The target was a SAV0927 family protein from Priestia.

Target sequence: MLQEKETPIVYYYCIATDDCRYDFSIIYSNMFCGKAMVIFIQTGNMALLCSDDMEDEELQIEKLGIKIVDIIQCKTFLQLVLQQI

Starting minibinder: SIKIIKGYKIELGDLSIFDNGGEVAKSLTSQFKSFAESSDPGKIDEDEALEIHKKLLRLILKLFGVSDDDIDEIVDEEIDDFKEFLKKVLKSN

Co-folded model of the target and the binder:
Amino acid sequence: MLQEKETPIVYYYCIATDDCRYDFSIIYSNMFCGKAMVIFIQTGNMALLCSDDMEDEELQIEKLGIKIVDIIQCKTFLQLVLQQI
Amino acid sequence: SIKIIKGYKIELGDLSIFDNGGEVAKSLTSQFKSFAESSDPGKIDEDEALEIHKKLLRLILKLFGVSDDDIDEIVDEEIDDFKEFLKKVLKSN
Repeated sequence: MLQEKETPIVYYYCIATDDCRYDFSIIYSNMFCGKAMVIFIQTGNMALLCSDDMEDEELQIEKLGIKIVDIIQCKTFLQLVLQQI
Repeated sequence: SIKIIKGYKIELGDLSIFDNGGEVAKSLTSQFKSFAESSDPGKIDEDEALEIHKKLLRLILKLFGVSDDDIDEIVDEEIDDFKEFLKKVLKSN
């Protein structure tokens, strides 16, 4: 059996707002076809996000289960991180 | 105002799904051990660190297609190792 090799890259970030700690993982793999899999570790929820158009990804970001008071700050953070690659 | 407390980049090894499940787990555990060693001991809650590592390990293994039975075996082994490590690092302070 011929196995296809890939070396996925996993980013881990621990961030804090004024009130809450958020642990995110961001995963790049060939299976995600140019998007990144973002995991909010505390909830276990996942979303496929693309840095190019985060405003169109608003429903995907809501799936992560981020507290409403922190959504804008966390979205800004995720957008910045995703754009670095 | 958001503060980035910590961030790591982890390059996982070659992922043939079954052959590398244990290697994925070891790589992730090694990075979390390094995170714990570099952190202020007063800012690490042992139970929280265990829970974060356990959740992330399960989620990554599942994402890469490891079966639930294999995930349970891998996680149990890695969590025991990580728990022993945390006791050593955190209780020495």

All structures and binding changes described here were computed predictions, not measurements.

## Variant 1

Introduced into the starting binder, isoleucine 10 to phenylalanine, leucine 12 to glutamine, phenylalanine 32 to tyrosine and isoleucine 52 to leucine were a major predicted setback for binding. Binder Ile10 and Leu12 had rested on target Val10, Phe32 on target Tyr12, and Ile52 on target Asp23 and Ile41. Disturbing these hydrophobic contacts together may have been too much, but no reliable complex emerged to show how.

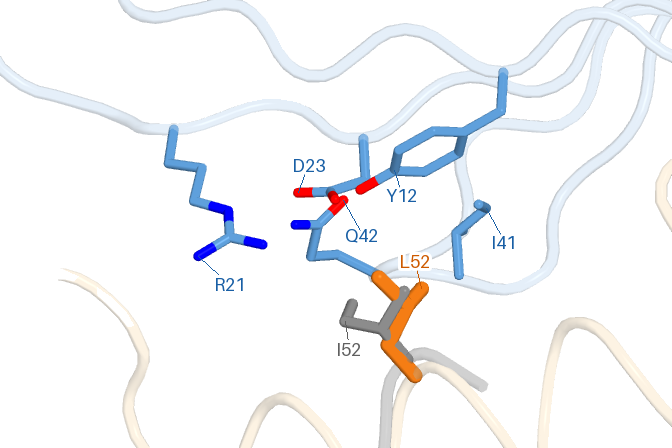
Isoleucine 52 to leucine, overlaid on the earlier pose near target Tyr12, Asp23 and Ile41, with the old side chain gray, the new one orange and target residues blue. Dashes in these pictures mark polar contacts in a single prediction; the text goes by what most predictions agree on, which may be fewer bonds.

## Variant 2

Lysine 6 to phenylalanine, aspartate 14 to glutamate, isoleucine 17 to valine and glutamate 37 to proline rendered the binder more potent in the prediction. The pose shifted. Binder Phe6 kept its strand's backbone hydrogen bond to target Cys14 and added packing against Cys14 and Tyr12. In the binder's loops, Val17 newly engaged target Glu4 through Glu6, Pro37 reached target Ile41 and Gln42, and Glu14 stayed on target Lys5. The broader interface probably helped, though no mutation could be credited alone. This became the running best.

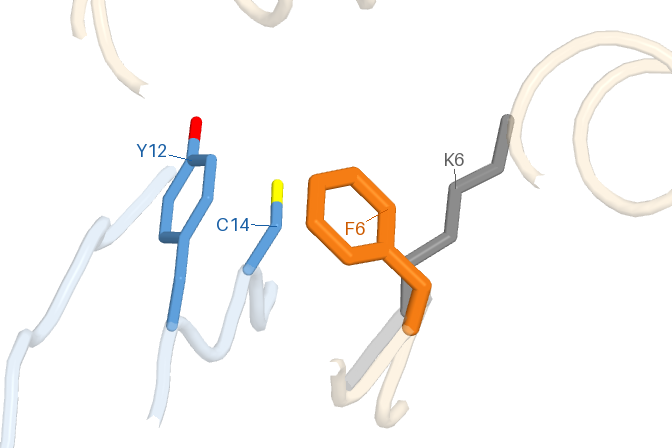
Lysine 6 to phenylalanine, with target Tyr12 and Cys14.

## Variant 3

Combining glutamate 14 to tyrosine, glutamate 48 to asparagine and isoleucine 52 to threonine reduced predicted affinity relative to the running best. Binder Tyr14 still lay against target Lys5, but neutral Asn48 lost the salt bridge to target Arg21. The smaller, polar Thr52 left target Tyr12 and only grazed Ile41. Either loss could have mattered.

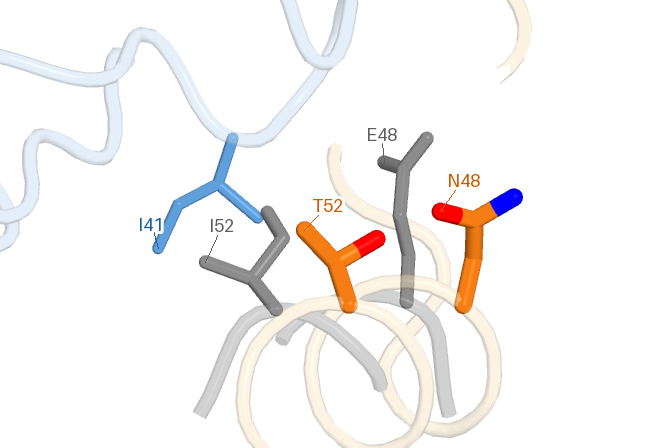
Isoleucine 52 to threonine and glutamate 48 to asparagine near target Ile41, with the old binder overlaid on the new pose.

## Variant 4

Leucine 12 to lysine, alanine 49 to leucine and phenylalanine 82 to leucine set predicted binding far back, leaving no dependable pose. Binder Leu12 had covered target Pro8, while Ala49 and Phe82 had bordered target Tyr12. A charge on the proline or altered bulk around the tyrosine might have been responsible.

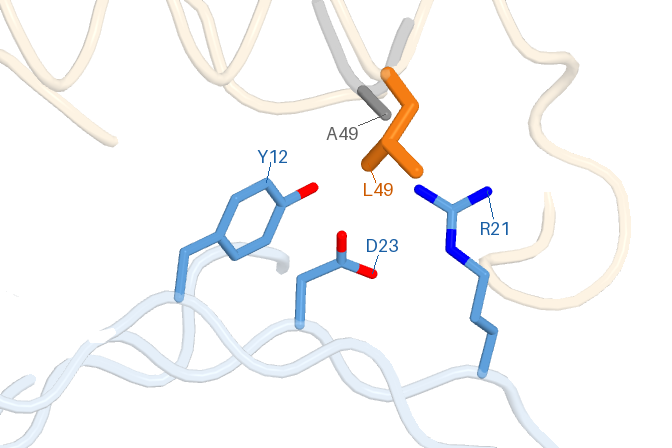
Alanine 49 to leucine, overlaid on the earlier pose near target Tyr12, Arg21 and Asp23.

## Variant 5

Leucine 12 to phenylalanine, phenylalanine 32 to leucine and serine 38 to asparagine left the binder neither more nor less potent in the model. Binder Phe12 kept target Pro8, adding a backbone hydrogen bond there and packing on Val10. Meanwhile, binder Leu32 lost target Ile39 and Ile41, and Asn38 lost the backbone bond to target Gln42. Gains and losses may have cancelled, and the running best stood.

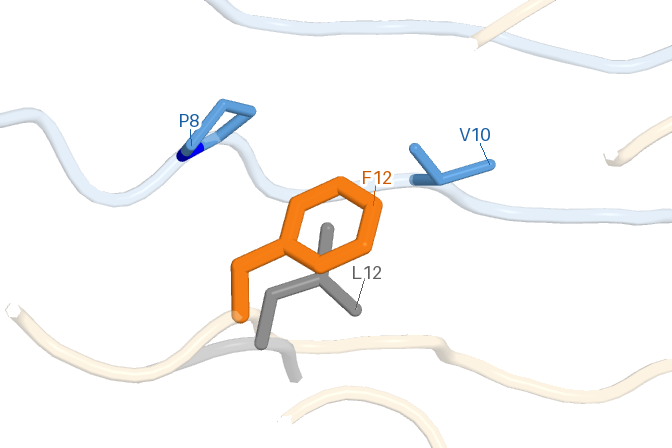
Leucine 12 to phenylalanine, with target Pro8 and Val10.

## Variant 6

Together, lysine 9 to glutamate, lysine 33 to leucine, isoleucine 44 to tryptophan and isoleucine 52 to leucine sharply reduced predicted affinity. Binder Glu9 kept its neighbors and Trp44 settled against target Arg21. However, binder Leu33 left target Gly44, and Leu52 made only glancing contacts. Binder Phe32 and Pro37 also came off target Ile41, suggesting that this hydrophobic patch had loosened.

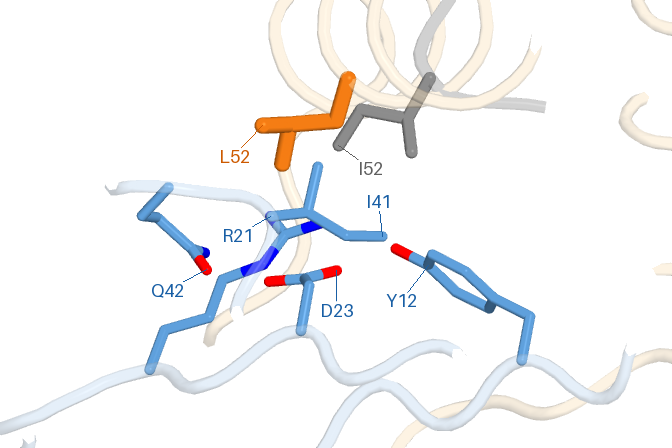
Isoleucine 52 to leucine, with target Tyr12, Arg21, Asp23, Ile41 and Gln42.

## Variant 7

Introduced together, alanine 25 to serine, proline 41 to arginine and isoleucine 60 to arginine were a severe setback for predicted binding. Binder Ala25 had been peripheral, but Pro41 had sat on target Asp19 and Cys20, and Ile60 on target Val10 and Ile27. Placing a charge on that nonpolar pair was plausibly costly, though the complex was too uncertain to tell.

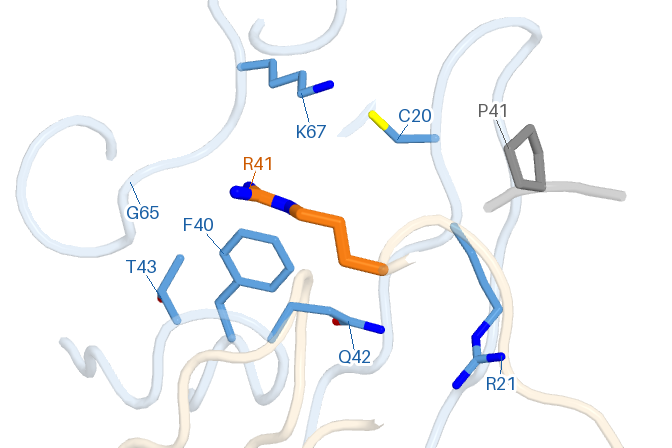
Proline 41 to arginine, overlaid on the earlier pose near target Cys20, Arg21 and Phe40.

## Variant 8

Valine 17 to lysine, proline 37 to threonine and serine 39 to tyrosine made the binder far less potent in the prediction. Binder Lys17 gave up valine's hold on target Glu4 through Glu6, despite their acidic side chains. Binder Thr37 lost target Ile41 and Gln42, and Tyr39 lost the backbone bond to target Arg21. Both binder loops appeared to have lost their seating.

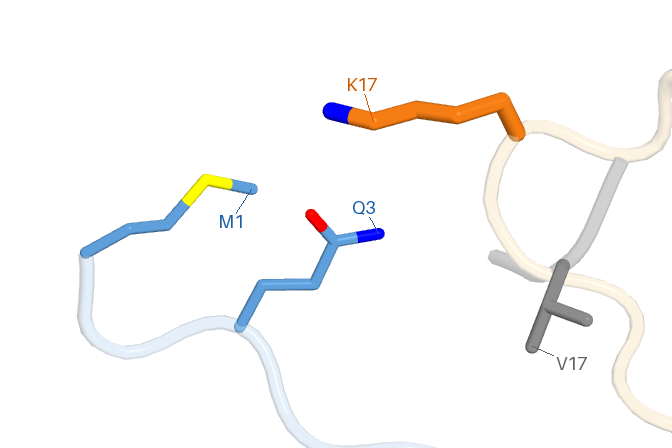
Valine 17 to lysine near target Met1 and Gln3, with the old binder overlaid on the new pose.

## Variant 9

The set of phenylalanine 18 to leucine, aspartate 40 to tyrosine, aspartate 45 to glutamate and leucine 56 to isoleucine was affinity-reducing in the modelled complex. Binder Leu18 packed against target Gln3, and Ile56 traded target Val10 for Tyr12 and Ile41. Binder positions 40 and 45 lost their faint contact with target Arg21. The cost may have been indirect, since binder Phe6 and Val17 also lost packing.

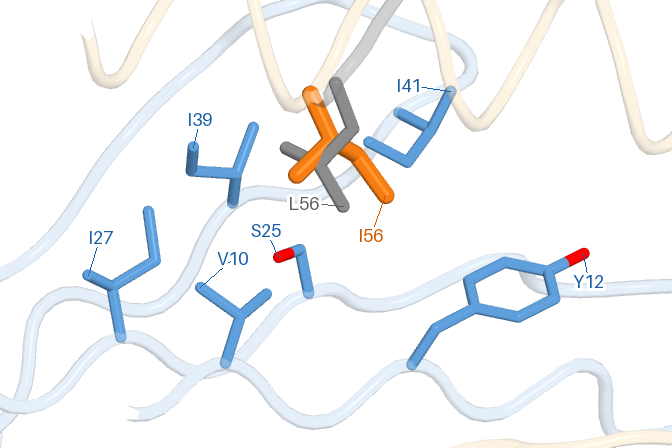
Leucine 56 to isoleucine, with target Val10, Tyr12, Ser25 and Ile41.

## Variant 10

Leucine 15 to proline, valine 17 to methionine and phenylalanine 64 to isoleucine dealt predicted binding a heavy blow, with no credible pose. All three binder residues had touched target Glu6, and Leu15 and Phe64 had also packed on target Pro8. Proline lacks an amide hydrogen, so it may have disrupted Leu15's backbone pairing with Glu6.

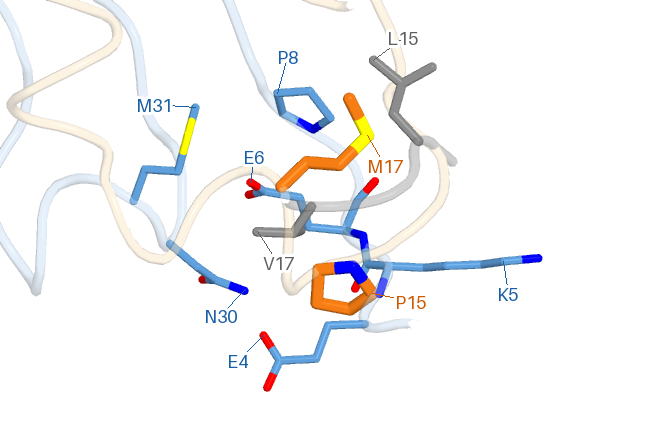
Leucine 15 to proline and valine 17 to methionine, overlaid on the earlier pose near target Glu4, Glu6 and Pro8.

## Variant 11

Lysine 3 to valine, isoleucine 10 to leucine, proline 41 to alanine and isoleucine 60 to valine rendered the binder much less potent in the model. Binder Val3 and Leu10 preserved their contacts. Binder Ala41 moved from target Asp19 and Cys20 to Phe40, and the shorter Val60 lost target Val10 and scarcely reached Ile27. Intact strand pairing apparently could not compensate for thinner packing.

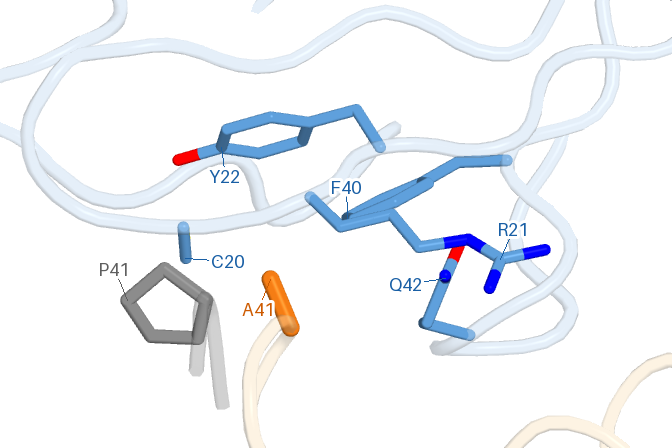
Proline 41 to alanine near target Cys20, Arg21 and Phe40, with the old binder overlaid on the new pose.

## Variant 12

Combining tyrosine 8 to phenylalanine, valine 17 to arginine, glutamate 48 to tryptophan and isoleucine 52 to valine greatly lowered predicted affinity. Binder Phe8 gained packing on target Tyr12, and Trp48 hydrogen-bonded to target Tyr12 and Asp23, but the Arg21 salt bridge was gone. Binder Arg17 kept its backbone bond while losing packing along target Glu4 through Glu6, and Val52 lost target Ile41. The new contacts seemed poor substitutes.

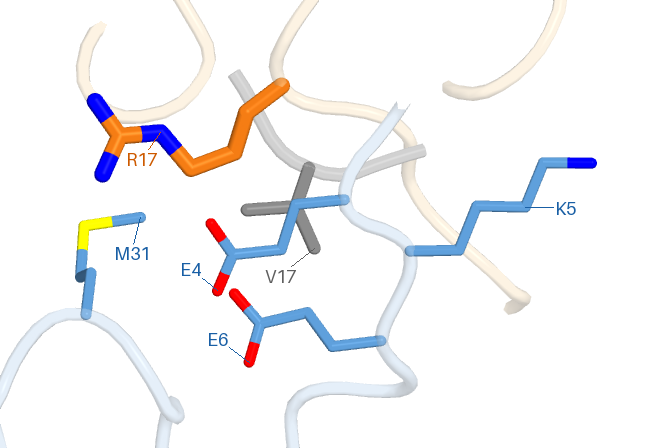
Valine 17 to arginine, with target Glu4, Lys5, Glu6 and Met31.

## Variant 13

Introduced into the binder's second helix, isoleucine 52 to valine, leucine 56 to glutamate and isoleucine 60 to glutamate were a large predicted setback. These successive turns had covered target Val10, Tyr12, Ser25, Ile27 and Ile41. No trustworthy complex formed, probably because burying two carboxylates against a mostly nonpolar sheet is costly.

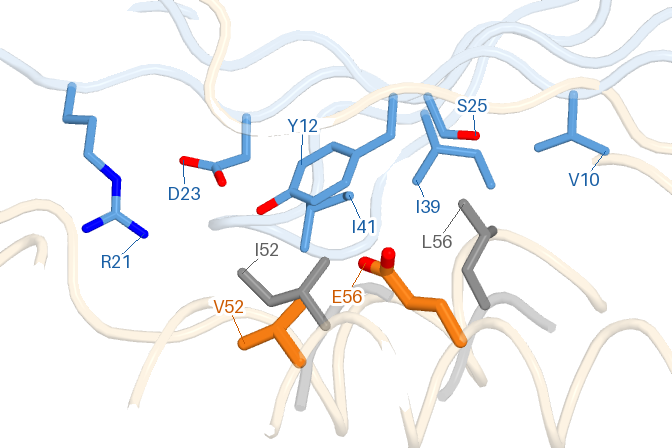
Leucine 56 to glutamate and isoleucine 52 to valine, overlaid on the earlier pose near target Val10, Tyr12, Ser25 and Ile41.

## Variant 14

Phenylalanine 6 to tryptophan, lysine 9 to methionine, aspartate 40 to glutamate and isoleucine 60 to methionine lowered the binder's predicted potency. Binder Trp6 added target Tyr13, Met9 and Met60 kept their partners, and Glu40 lost only a marginal contact. Elsewhere, binder Ile4 slipped off target Ile15 and Ser38 lost its bond to target Gln42. These mixed changes did not clearly explain the decline.

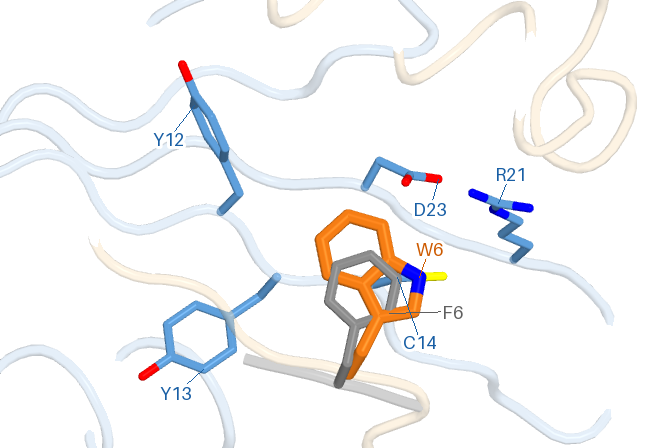
Phenylalanine 6 to tryptophan, with target Tyr12, Tyr13 and Cys14.

## Variant 15

Phenylalanine 6 to proline, glutamate 14 to glutamine, lysine 33 to phenylalanine and isoleucine 44 to threonine were strongly affinity-reducing in the prediction, which gave no reliable pose. Proline was the likeliest culprit, since it suits strands poorly and binder Phe6 had paired with the backbone of target Cys14. The other three binder residues had lain near target Lys5, Gly44 and Arg21.

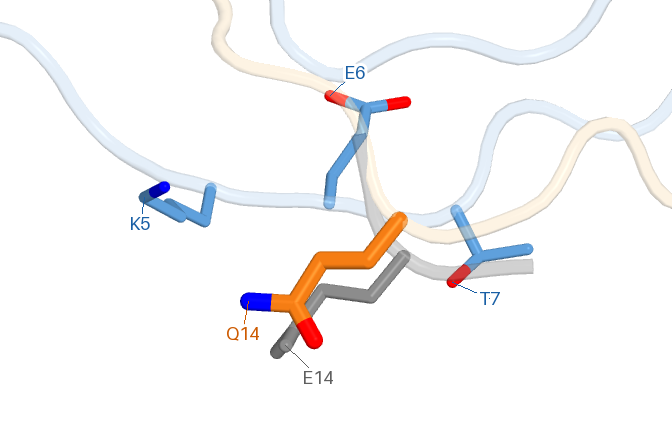
Glutamate 14 to glutamine, overlaid on the earlier pose near target Lys5, Glu6 and Thr7.

## Variant 16

Introduced together, phenylalanine 18 to serine, glutamine 31 to glutamate and serine 34 to lysine were an improvement for predicted binding. The contacts did not explain it: binder Phe18 had only brushed target Gln3 and Met31, and none of the new residues steadily touched the target. Removing a little-used aromatic, or pairing Glu31 with Lys34 along the binder's first helix, might have stabilized the binder itself. This became the running best.

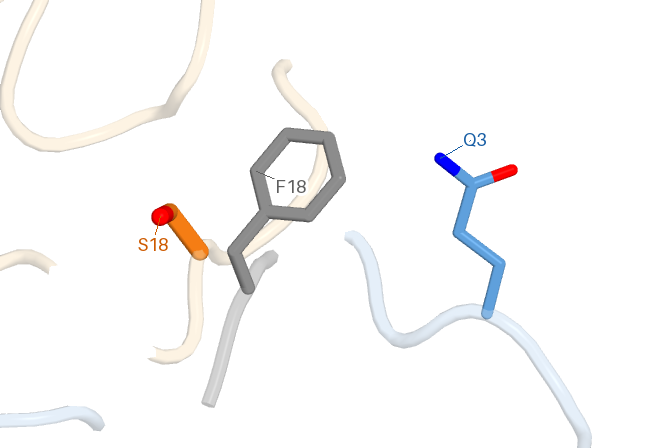
Phenylalanine 18 to serine, with target Gln3.

## Variant 17

Glutamate 48 to arginine, leucine 63 to isoleucine and phenylalanine 64 to tyrosine rendered the binder less potent than the new running best in the model. Binder Tyr64 added hydrogen bonds to target Glu6 and Ser29, and Ile63 remained peripheral. Binder Arg48 lost the salt bridge to target Arg21, which it may have repelled. The pose shifted, and binder Ser38 and Ser39 lost their backbone bonds to the target.

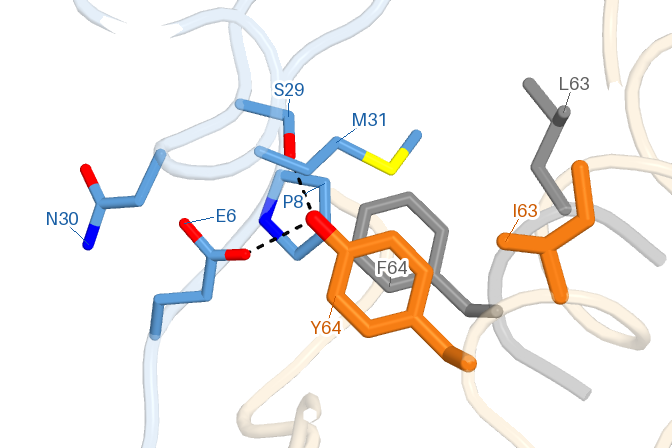
Phenylalanine 64 to tyrosine and leucine 63 to isoleucine, with target Glu6, Pro8, Ser29 and Met31.

## What the predictions favored

Variant 16 was the best overall, carrying its own three mutations and the four from variant 2. It had a confidently modelled interface and far better predicted binding than the start.

Final sequence: SIKIIFGYKIELGELSVSDNGGEVAKSLTSEFKKFAPSSDPGKIDEDEALEIHKKLLRLILKLFGVSDDDIDEIVDEEIDDFKEFLKKVLKSN

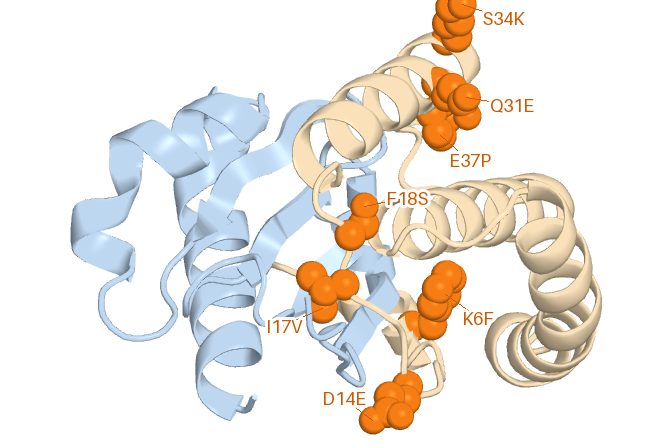
The final complex, with the target pale blue, the binder pale orange and side chains that differ from the start as orange spheres.

Because mutations always came in groups, preferences at individual positions remained inferences. The predictions favored a binder strand and loop paired with the target backbone from Glu4 to Ala16, with phenylalanine at binder position 6 against target Tyr12 and Cys14, and compact valine at 17. Leucine or phenylalanine at binder position 12 suited target Pro8.

The binder's second helix did best with hydrophobic Ile52, Leu56, Ile60 and Phe64 across target Pro8, Val10, Tyr12, Ile27 and Ile41, and with acidic Glu48 facing target Arg21. Binder Pro37, Ser39 and Pro41 seated a loop against target Gln42 and Asp19 through Arg21, while polar residues suited binder positions 18, 31 and 34.

The predictions disfavored proline at the backbone-paired binder positions 6 and 15, charges at 56 and 60, long side chains at 17, and every set that replaced Glu48 or Ile52, even conservatively.